# Side-chain replacements in a minibinder against a bS18-alanine N-acetyltransferase

The target is the [ribosomal protein bS18]-alanine N-acetyltransferase of a Marinimicrobia bacterium.

Target sequence: MIISAHLSQLDEIVSIENSSFEKPWTRNQIKGDIQANISSENWVYTLDGKVVGYIFGWISQNKFHLHNIAVHPDHLRKKIGKKLIKHIILIVADQKVNVILLEVSVNNFSARKCYQSLGFVQTGIRKDYYSKGDDAILYNLEIN

Starting binder sequence: MLSFHEHQALKREILYELIELFEEQKVKNPEEVEKLMKESKEKVKEEEKDNFINEENLKFILEEVEEIMRDFAEKALQ

Predicted complex (target, then binder):
């Protein structure tokens, strides 16, 4: 079940964040994203009443900027990330958004295959963006 | 150098600080928004010059943040 992120889920989101990233965002940073006074779409995937994934992004003009997506390590092979992105596509289409923007490491082959299967198209590359040999691939998905 | 996740964290830190300052200073017009972003940009450049982020990468971060900040301010000032 995919529902809007709420402060009642903060501890579960933070737990996934801490287990998913070497340099996780802090509890206050994630709390700030949920409470931010900007146009945003922040959603959680629940399974049996527990948060097992989330997607966070900003809306600016006609663009959605994806800035965080994670899935609980114990649930990685259930297409939860793909389902979260499909949900965002539906939600933002009703809000005059006509493009979803994201960046991903050239070396993240699993995520790149997922984005490509959803119709994302590479629009650029930033050489050595994260570290030497670790380029950022820019992807867009045009909506409507 | 910064990871993907660290890049996104920096973008949000800059943006939310700008929004906080916008509200605290009761910014009233687009010219004041541009001044606020210029001051924030110079602060960020000074703070990050020794943190292994190169100028081109910081430019991309700042351009995205400024676009989002302008959109926020345009809606808030109407």
């Amino acid at each position: 079940m995919i529902i809007s992120a709420h402060l009642s889920q903060l501890d579960e989101i933070v737990s996934i964040e801490n287990s998913s990233f070497e340099k996780p965002w802090t509890r206050n940073q994630i709390k700030g994203d949920i409470q931010a006074n900007i146009s945003s779409e922040n959603w959680v995937y629940t399974l049996d009443g527990k948060v097992v994934g989330y997607i966070f992004g900003w809306i600016s003009q006609n663009k959605f900027h994806l800035h965080n997506i994670a899935v609980h390590p114990d649930h990685l092979r259930k297409k939860i990330g793909k389902k979260l992105i499909k949900h965002i596509i539906l939600i933002v289409a009703d809000q005059k958004v006509n493009v979803i923007l994201l960046e991903v490491s050239v070396n993240n082959f699993s995520a790149r295959k997922c984005y490509q299967s959803l119709g994302f198209v590479q629009t650029g590359i930033r050489k050595d963006y994260y570290s030497k040999g670790d380029d950022a691939i820019l992807y867009n998905l045009e909506i409507n | 150098m910064l990871s993907f996740h660290e890049h996104q964290a920096l973008k949000r830190e800059i943006l939310y600080e700008l929004i906080e300052l916008f509200e605290e200073q009761k910014v009233k017009n687009p010219e004041e928004v541009e001044k606020l972003m210029k001051e924030s940009k110079e602060k960020v450049k000074e703070e990050e010059k020794d943190n292994f982020i190169n100028e081109e990468n910081l430019k991309f971060i700042l351009e995205e943040v400024e676009e989002i900040m302008r959109d926020f301010a345009e809606k808030a000032l109407q």

All structures and binding effects described here are computed, not measured.

## Trial 1: L15E

Binder L15, in helix 1, rests against target W58. When L15E is introduced, the predicted complex is much weaker, and the starting sequence remains the working design. The glutamate still reaches W58 but finds no polar partner. Placing a charge against an indole ring probably costs hydration energy that leucine does not have to pay.

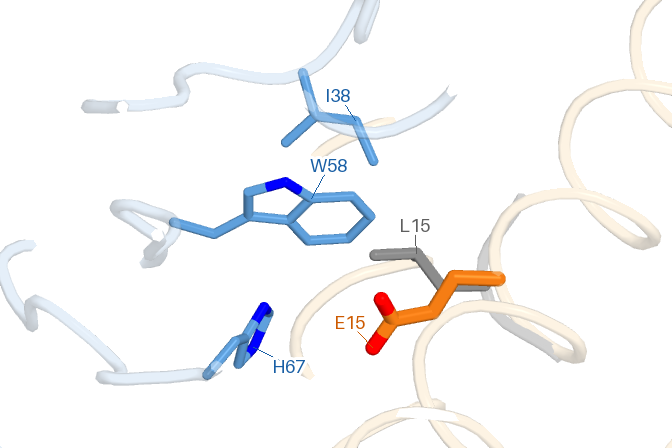
L15E with target I38, W58 and H67, showing the old side chain in gray, the new one in orange and target residues in blue. Only one of the repeated predictions is pictured each time, with dashes for its possible hydrogen bonds; the text follows the consensus of the predictions, so the two can differ.

## Trial 2: A9E

Binder A9, also in helix 1, touches target W25. For A9E, the computed call is no real difference, and the alanine stays. The glutamate leaves W25 and hydrogen-bonds to target Q29, so a small nonpolar contact appears to be traded for a polar one of similar value.

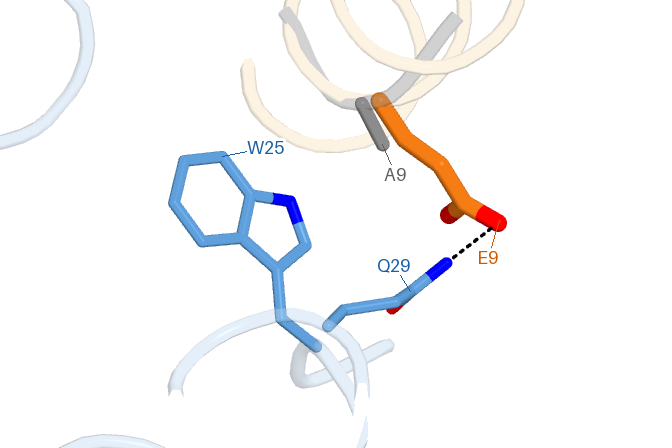
A9E with target W25 and Q29.

## Trial 3: R12L and E13D

In helix 1, binder R12 lies against target W25, Q29, D33 and W58, forming a salt bridge with D33 and a hydrogen bond to the Q29 backbone. Binder E13 has no stable contact. Think of R12L with E13D as an upgrade to predicted binding; both enter the working design.

L12 retains the packing without the polar bonds, while D13 hydrogen-bonds to target Q29. Leucine may suit the tryptophan-lined site better than a charged group, and aspartate may take over the polar role, but their contributions cannot be separated.

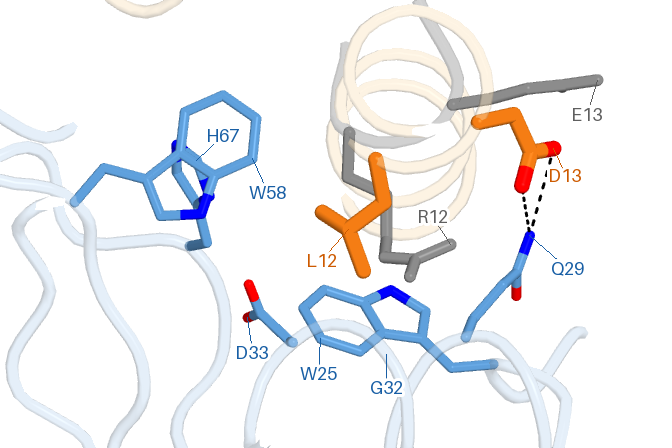
R12L and E13D with target W25, Q29, G32, D33, W58 and H67.

## Trial 4: S3A and F60H

Binder S3, in the N-terminal loop, grazes target Y130, and binder F60, in helix 3, lies against target R126 and Y129. Computed against the working design, S3A with F60H is negative for binding and is not kept. A3 meets target F21, while H60 retains R126 but loses Y129. The smaller, more polar ring may cover this surface less well, although either replacement could be responsible.

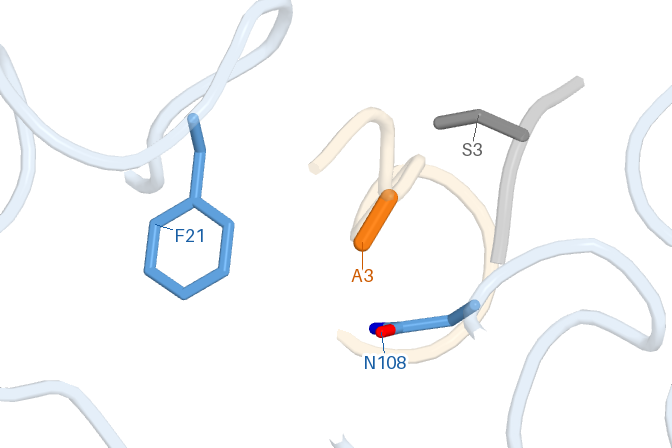
S3A with target F21 and N108, with the old binder superimposed on the new pose.

## Trial 5: K11E and F60L

Binder K11, in helix 1, leans on target W58, and binder F60 contacts target R126 and Y129. With K11E and F60L introduced, the modelled complex is much weaker, so both are dropped. E11 keeps W58 and hydrogen-bonds to target H67, but brings negative charge near target E103, the lysine's salt-bridge partner in the starting model. L60, like H60, loses Y129. Charge repulsion and reduced aromatic packing may both contribute.

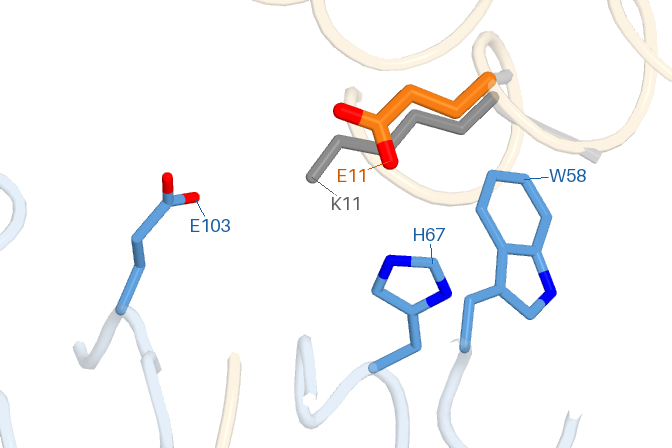
K11E with target W58, H67 and E103.

## Trial 6: H5Q

Binder H5, early in helix 1, hydrogen-bonds to target E17 and sits among F21, P24, W25 and N68, while its backbone bonds to W25. The predicted call on H5Q is better binding, and it joins the working design.

Q5 preserves the bonds to E17 and W25, adds one to N68, and nestles against F21, K23 and W25. A flexible amide that both donates and accepts hydrogen bonds probably fits these polar partners better than a rigid imidazole.

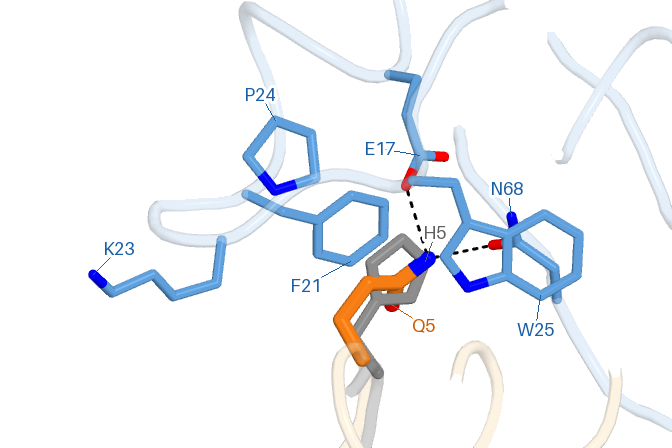
H5Q with target E17, F21, K23, P24, W25 and N68.

## Trial 7: S3A and L12I

Binder S3 brushes target K23 and Y130, while binder L12 fits against target W25, Q29, D33 and W58. S3A with L12I amounts to a large downgrade in predicted binding, and neither is retained. The binder shifts, I12 loses D33, and binder Q5 loses its bond to target E17. Branching next to the backbone may make isoleucine a poorer fit, but S3A also appears in the unfavorable fourth trial and may share the cost.

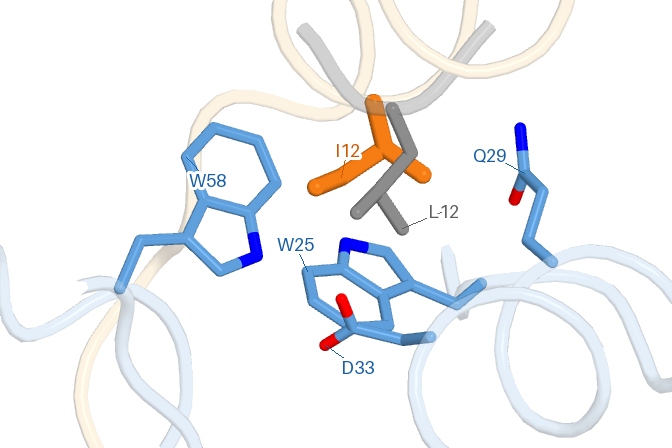
L12I with target W25, Q29, D33 and W58.

## Trial 8: F4L and K11I

Binder F4, at the start of helix 1, rests on target Y130. Binder K11 contacts target W58 and, in this model, forms a salt bridge with E103. Relative to the working design, the computed outcome of F4L with K11I is strongly negative, and the pair is discarded.

The pose changes, with L4 moving onto target F21, K23, P24 and W25, the site Q5 had occupied. I11 keeps W58 but cannot pair with E103. Either the lost charge or the displaced helix end could account for the result.

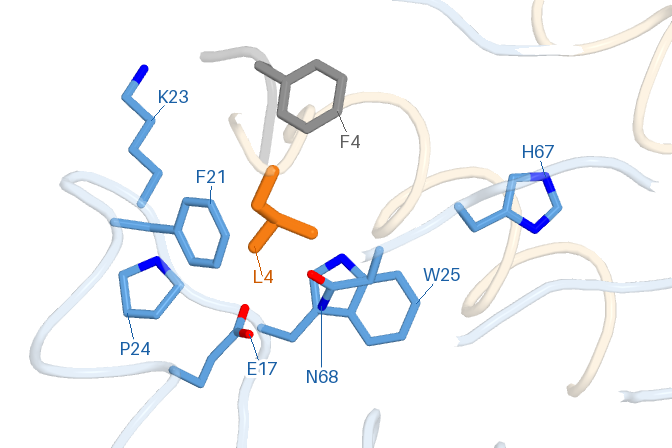
F4L with target E17, F21, K23, P24, W25, H67 and N68, with the old binder superimposed on the new pose.

## Trial 9: S3M and N57Y

Binder S3 lies lightly against target K23 and Y130, and binder N57, in helix 3, touches target Y129. When S3M and N57Y are introduced, the predicted complex is far weaker, and the working design is unchanged.

In a shifted pose, M3 reaches target I69 and Y115, while Y57 contacts target R126 and Y129 and bonds to the K127 backbone. Binder Q5 loses its bond to target N68. The new contacts seem not to compensate for the displaced N-terminus.

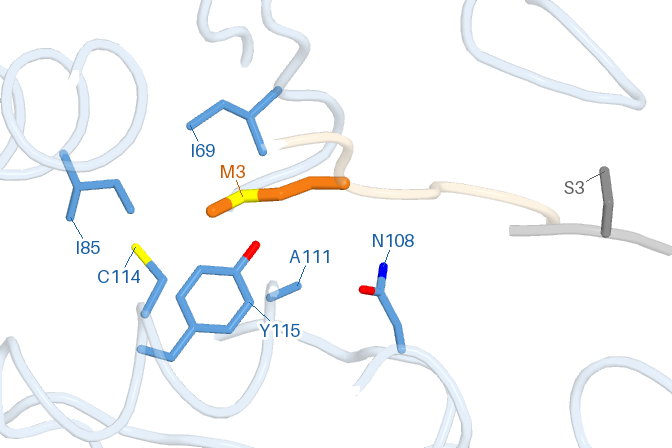
S3M with target I69, I85, N108, A111, C114 and Y115, with the old binder superimposed on the new pose.

## Trial 10: Q5V

Binder Q5 hydrogen-bonds to target E17 and N68, contacts F21, K23 and W25, and bonds to W25 through its backbone. For Q5V, the computed call is worse binding, so glutamine stays. The binder moves, and valine only skims target F21 and N108. Histidine and glutamine both bond to E17, whereas valine is short and nonpolar, which suggests that this position helps anchor the helix through hydrogen bonding.

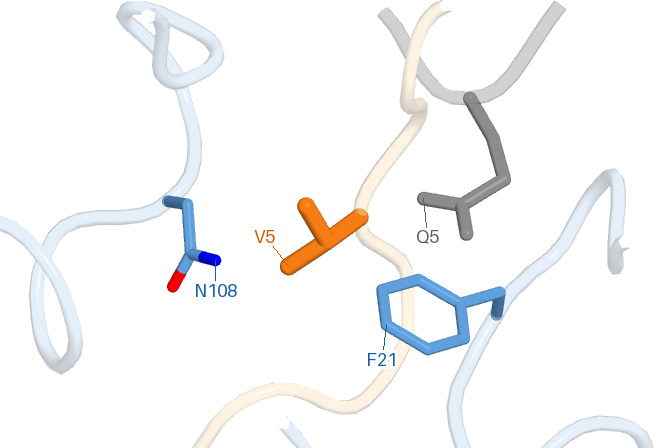
Q5V with target F21 and N108, with the old binder superimposed on the new pose.

## Trial 11: L2A and E6T

Binder L2, in the N-terminal loop, makes glancing contact with target Y130, and binder E6, in helix 1, lies against target K23. Think of L2A with E6T as a predicted downgrade to binding; neither is carried forward. The pose shifts, leaving A2 with only faint contacts and the T6 backbone bonded to Y130. Binder Q5 again loses target E17. Glutamate beside the positive K23 may help orient the helix, though this pair does not isolate it.

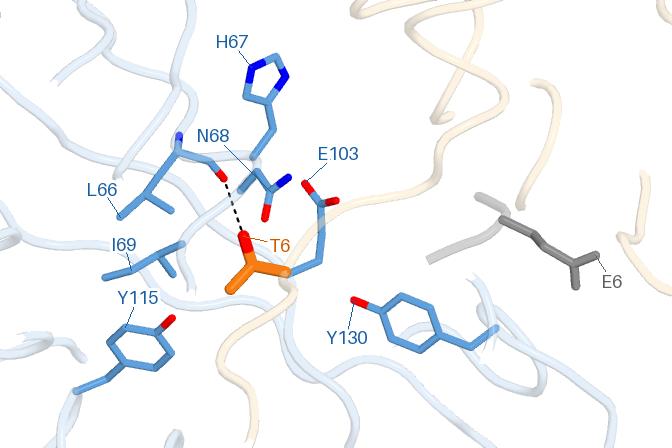
E6T with target L66, H67, N68, I69, E103, Y115 and Y130, with the old binder superimposed on the new pose.

## Trial 12: K11L and Y16N

Binder K11 contacts target W58 and pairs with E103. Further along helix 1, binder Y16 covers target G32, D33 and A36 and hydrogen-bonds to D33. Computed against the working design, K11L with Y16N is strongly negative for binding and is set aside.

L11 only grazes target H67, and N16 scarcely reaches W58, so both sites lose packing and a polar bond. Every trial that removes K11 fares badly, consistent with a role for its charge, but each includes a second replacement.

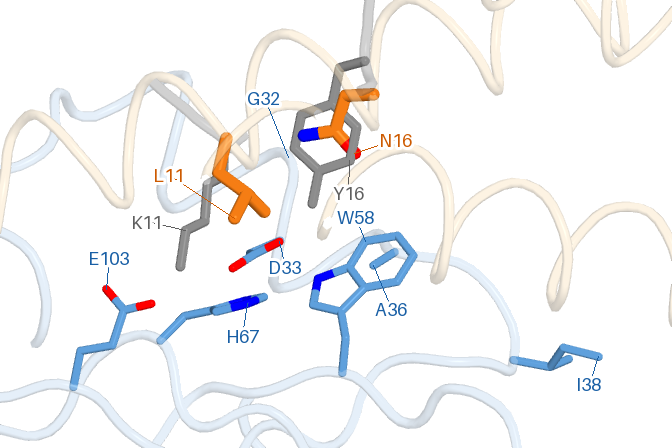
Y16N and K11L with target G32, D33, A36, I38, W58, H67 and E103.

## Trial 13: L12Y

Binder L12 spans target W25, Q29, D33 and W58. With L12Y introduced, the modelled complex is weaker, and leucine remains. Tyrosine lies along target Q29, G32 and D33 but touches neither tryptophan, and binder Y16 loses its packing on D33. The ring is probably too bulky for the space leucine fills and crowds its neighbor.

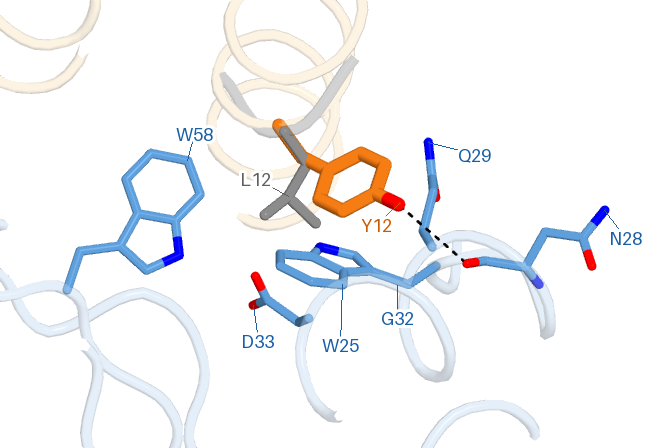
L12Y with target W25, N28, Q29, G32, D33 and W58.

## Trial 14: L2I and E6H

Binder L2 lightly touches target Y130, and binder E6 rests against target K23. The predicted call on L2I with E6H is worse binding, and the pair is not adopted. In the shifted pose, I2 brushes target N108 and H6 brushes Y130, while the backbone of binder Q5 loses its bond to target W25. As in the eleventh trial, giving up the acid beside K23 may matter, but position 2 changes in both.

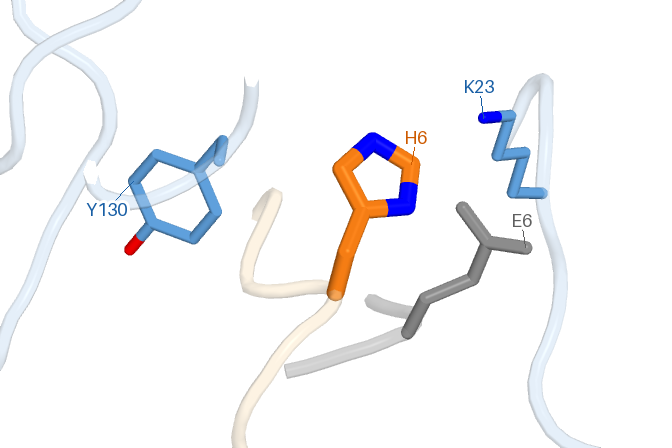
E6H with target K23 and Y130.

## Trial 15: Q8L

Binder Q8, in helix 1, sits against target W25 and H67 and hydrogen-bonds to the H67 backbone. Q8L is best regarded as a large downgrade to predicted binding, and glutamine is retained. Leucine touches the same residues but cannot form the bond, and binder A9 loses contact with W25. Despite its aromatic walls, this site appears to need a polar group.

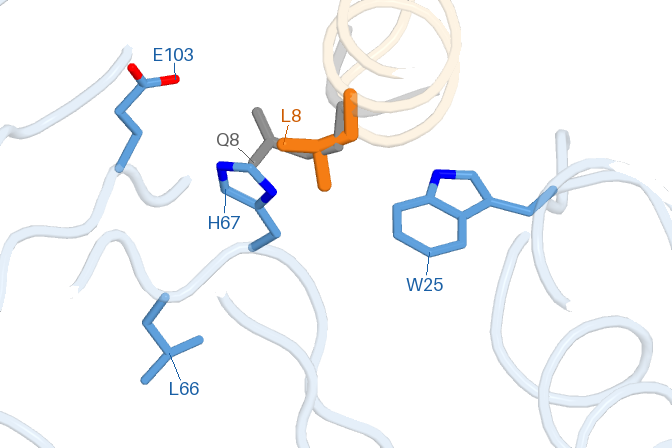
Q8L with target W25, L66, H67 and E103.

## Trial 16: F4P and D71E

Binder F4 contacts target Y130. Binder D71, in helix 3, lies against target S60 and hydrogen-bonds to it and to the Q61 backbone. Compared with the working design, F4P with D71E is computed to be positive for binding, and both are kept.

P4 and E71 preserve their predecessors' contacts. Nearby, binder L2 gains a backbone-to-backbone bond with Y130, and binder Q8 exchanges its bond to the target H67 backbone for one to E103. Proline may steady the start of the helix, and the longer acid may reach its partners more easily, but neither is tested alone.

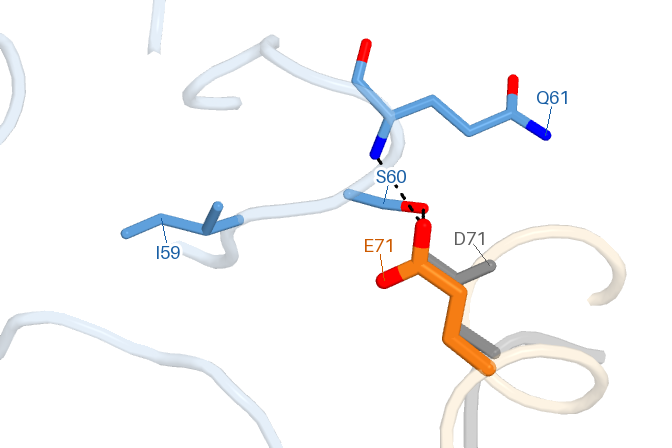
D71E with target I59, S60 and Q61.

## The resulting design and the target's preferences

The best design carries F4P, H5Q, R12L, E13D and D71E. It is predicted to bind far better than the starting sequence, and its interface is modelled with confidence.

Final binder sequence: MLSPQEHQALKLDILYELIELFEEQKVKNPEEVEKLMKESKEKVKEEEKDNFINEENLKFILEEVEEIMREFAEKALQ

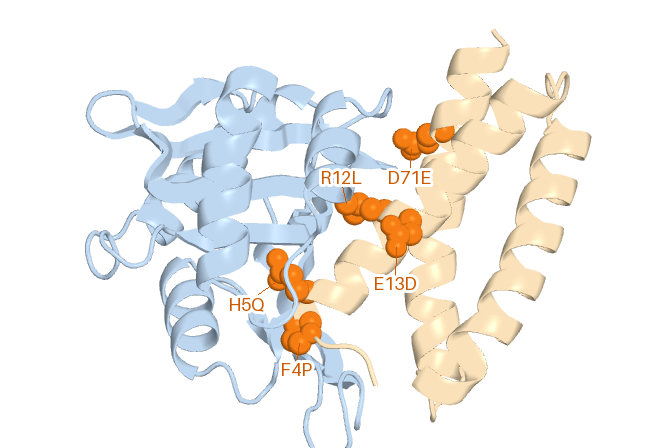
The final complex, with the target in pale blue, the binder in pale orange and side chains that differ from the start as orange spheres.

The predictions favor an interface carried mainly by helix 1. Single replacements give the clearest guidance: glutamine at binder position 5 for target E17 and N68, glutamine at 8 beside target H67 and E103, and leucines at 12 and 15 against the tryptophan surface, with both touching target W58. Position 9 tolerates alanine or glutamate.

Paired replacements suggest, less firmly, proline at binder position 4 on target Y130, glutamate at 6 beside K23, lysine at 11 for E103, aspartate at 13 for Q29 and tyrosine at 16 over D33. In helix 3, they favor phenylalanine at 60 against target R126 and Y129, and glutamate at 71 for S60 and Q61.

The models argue against nonpolar side chains at binder positions 5 and 8, a bulky ring at 12, an acid at 15, and N-terminal changes that pull Q5 from its polar partners.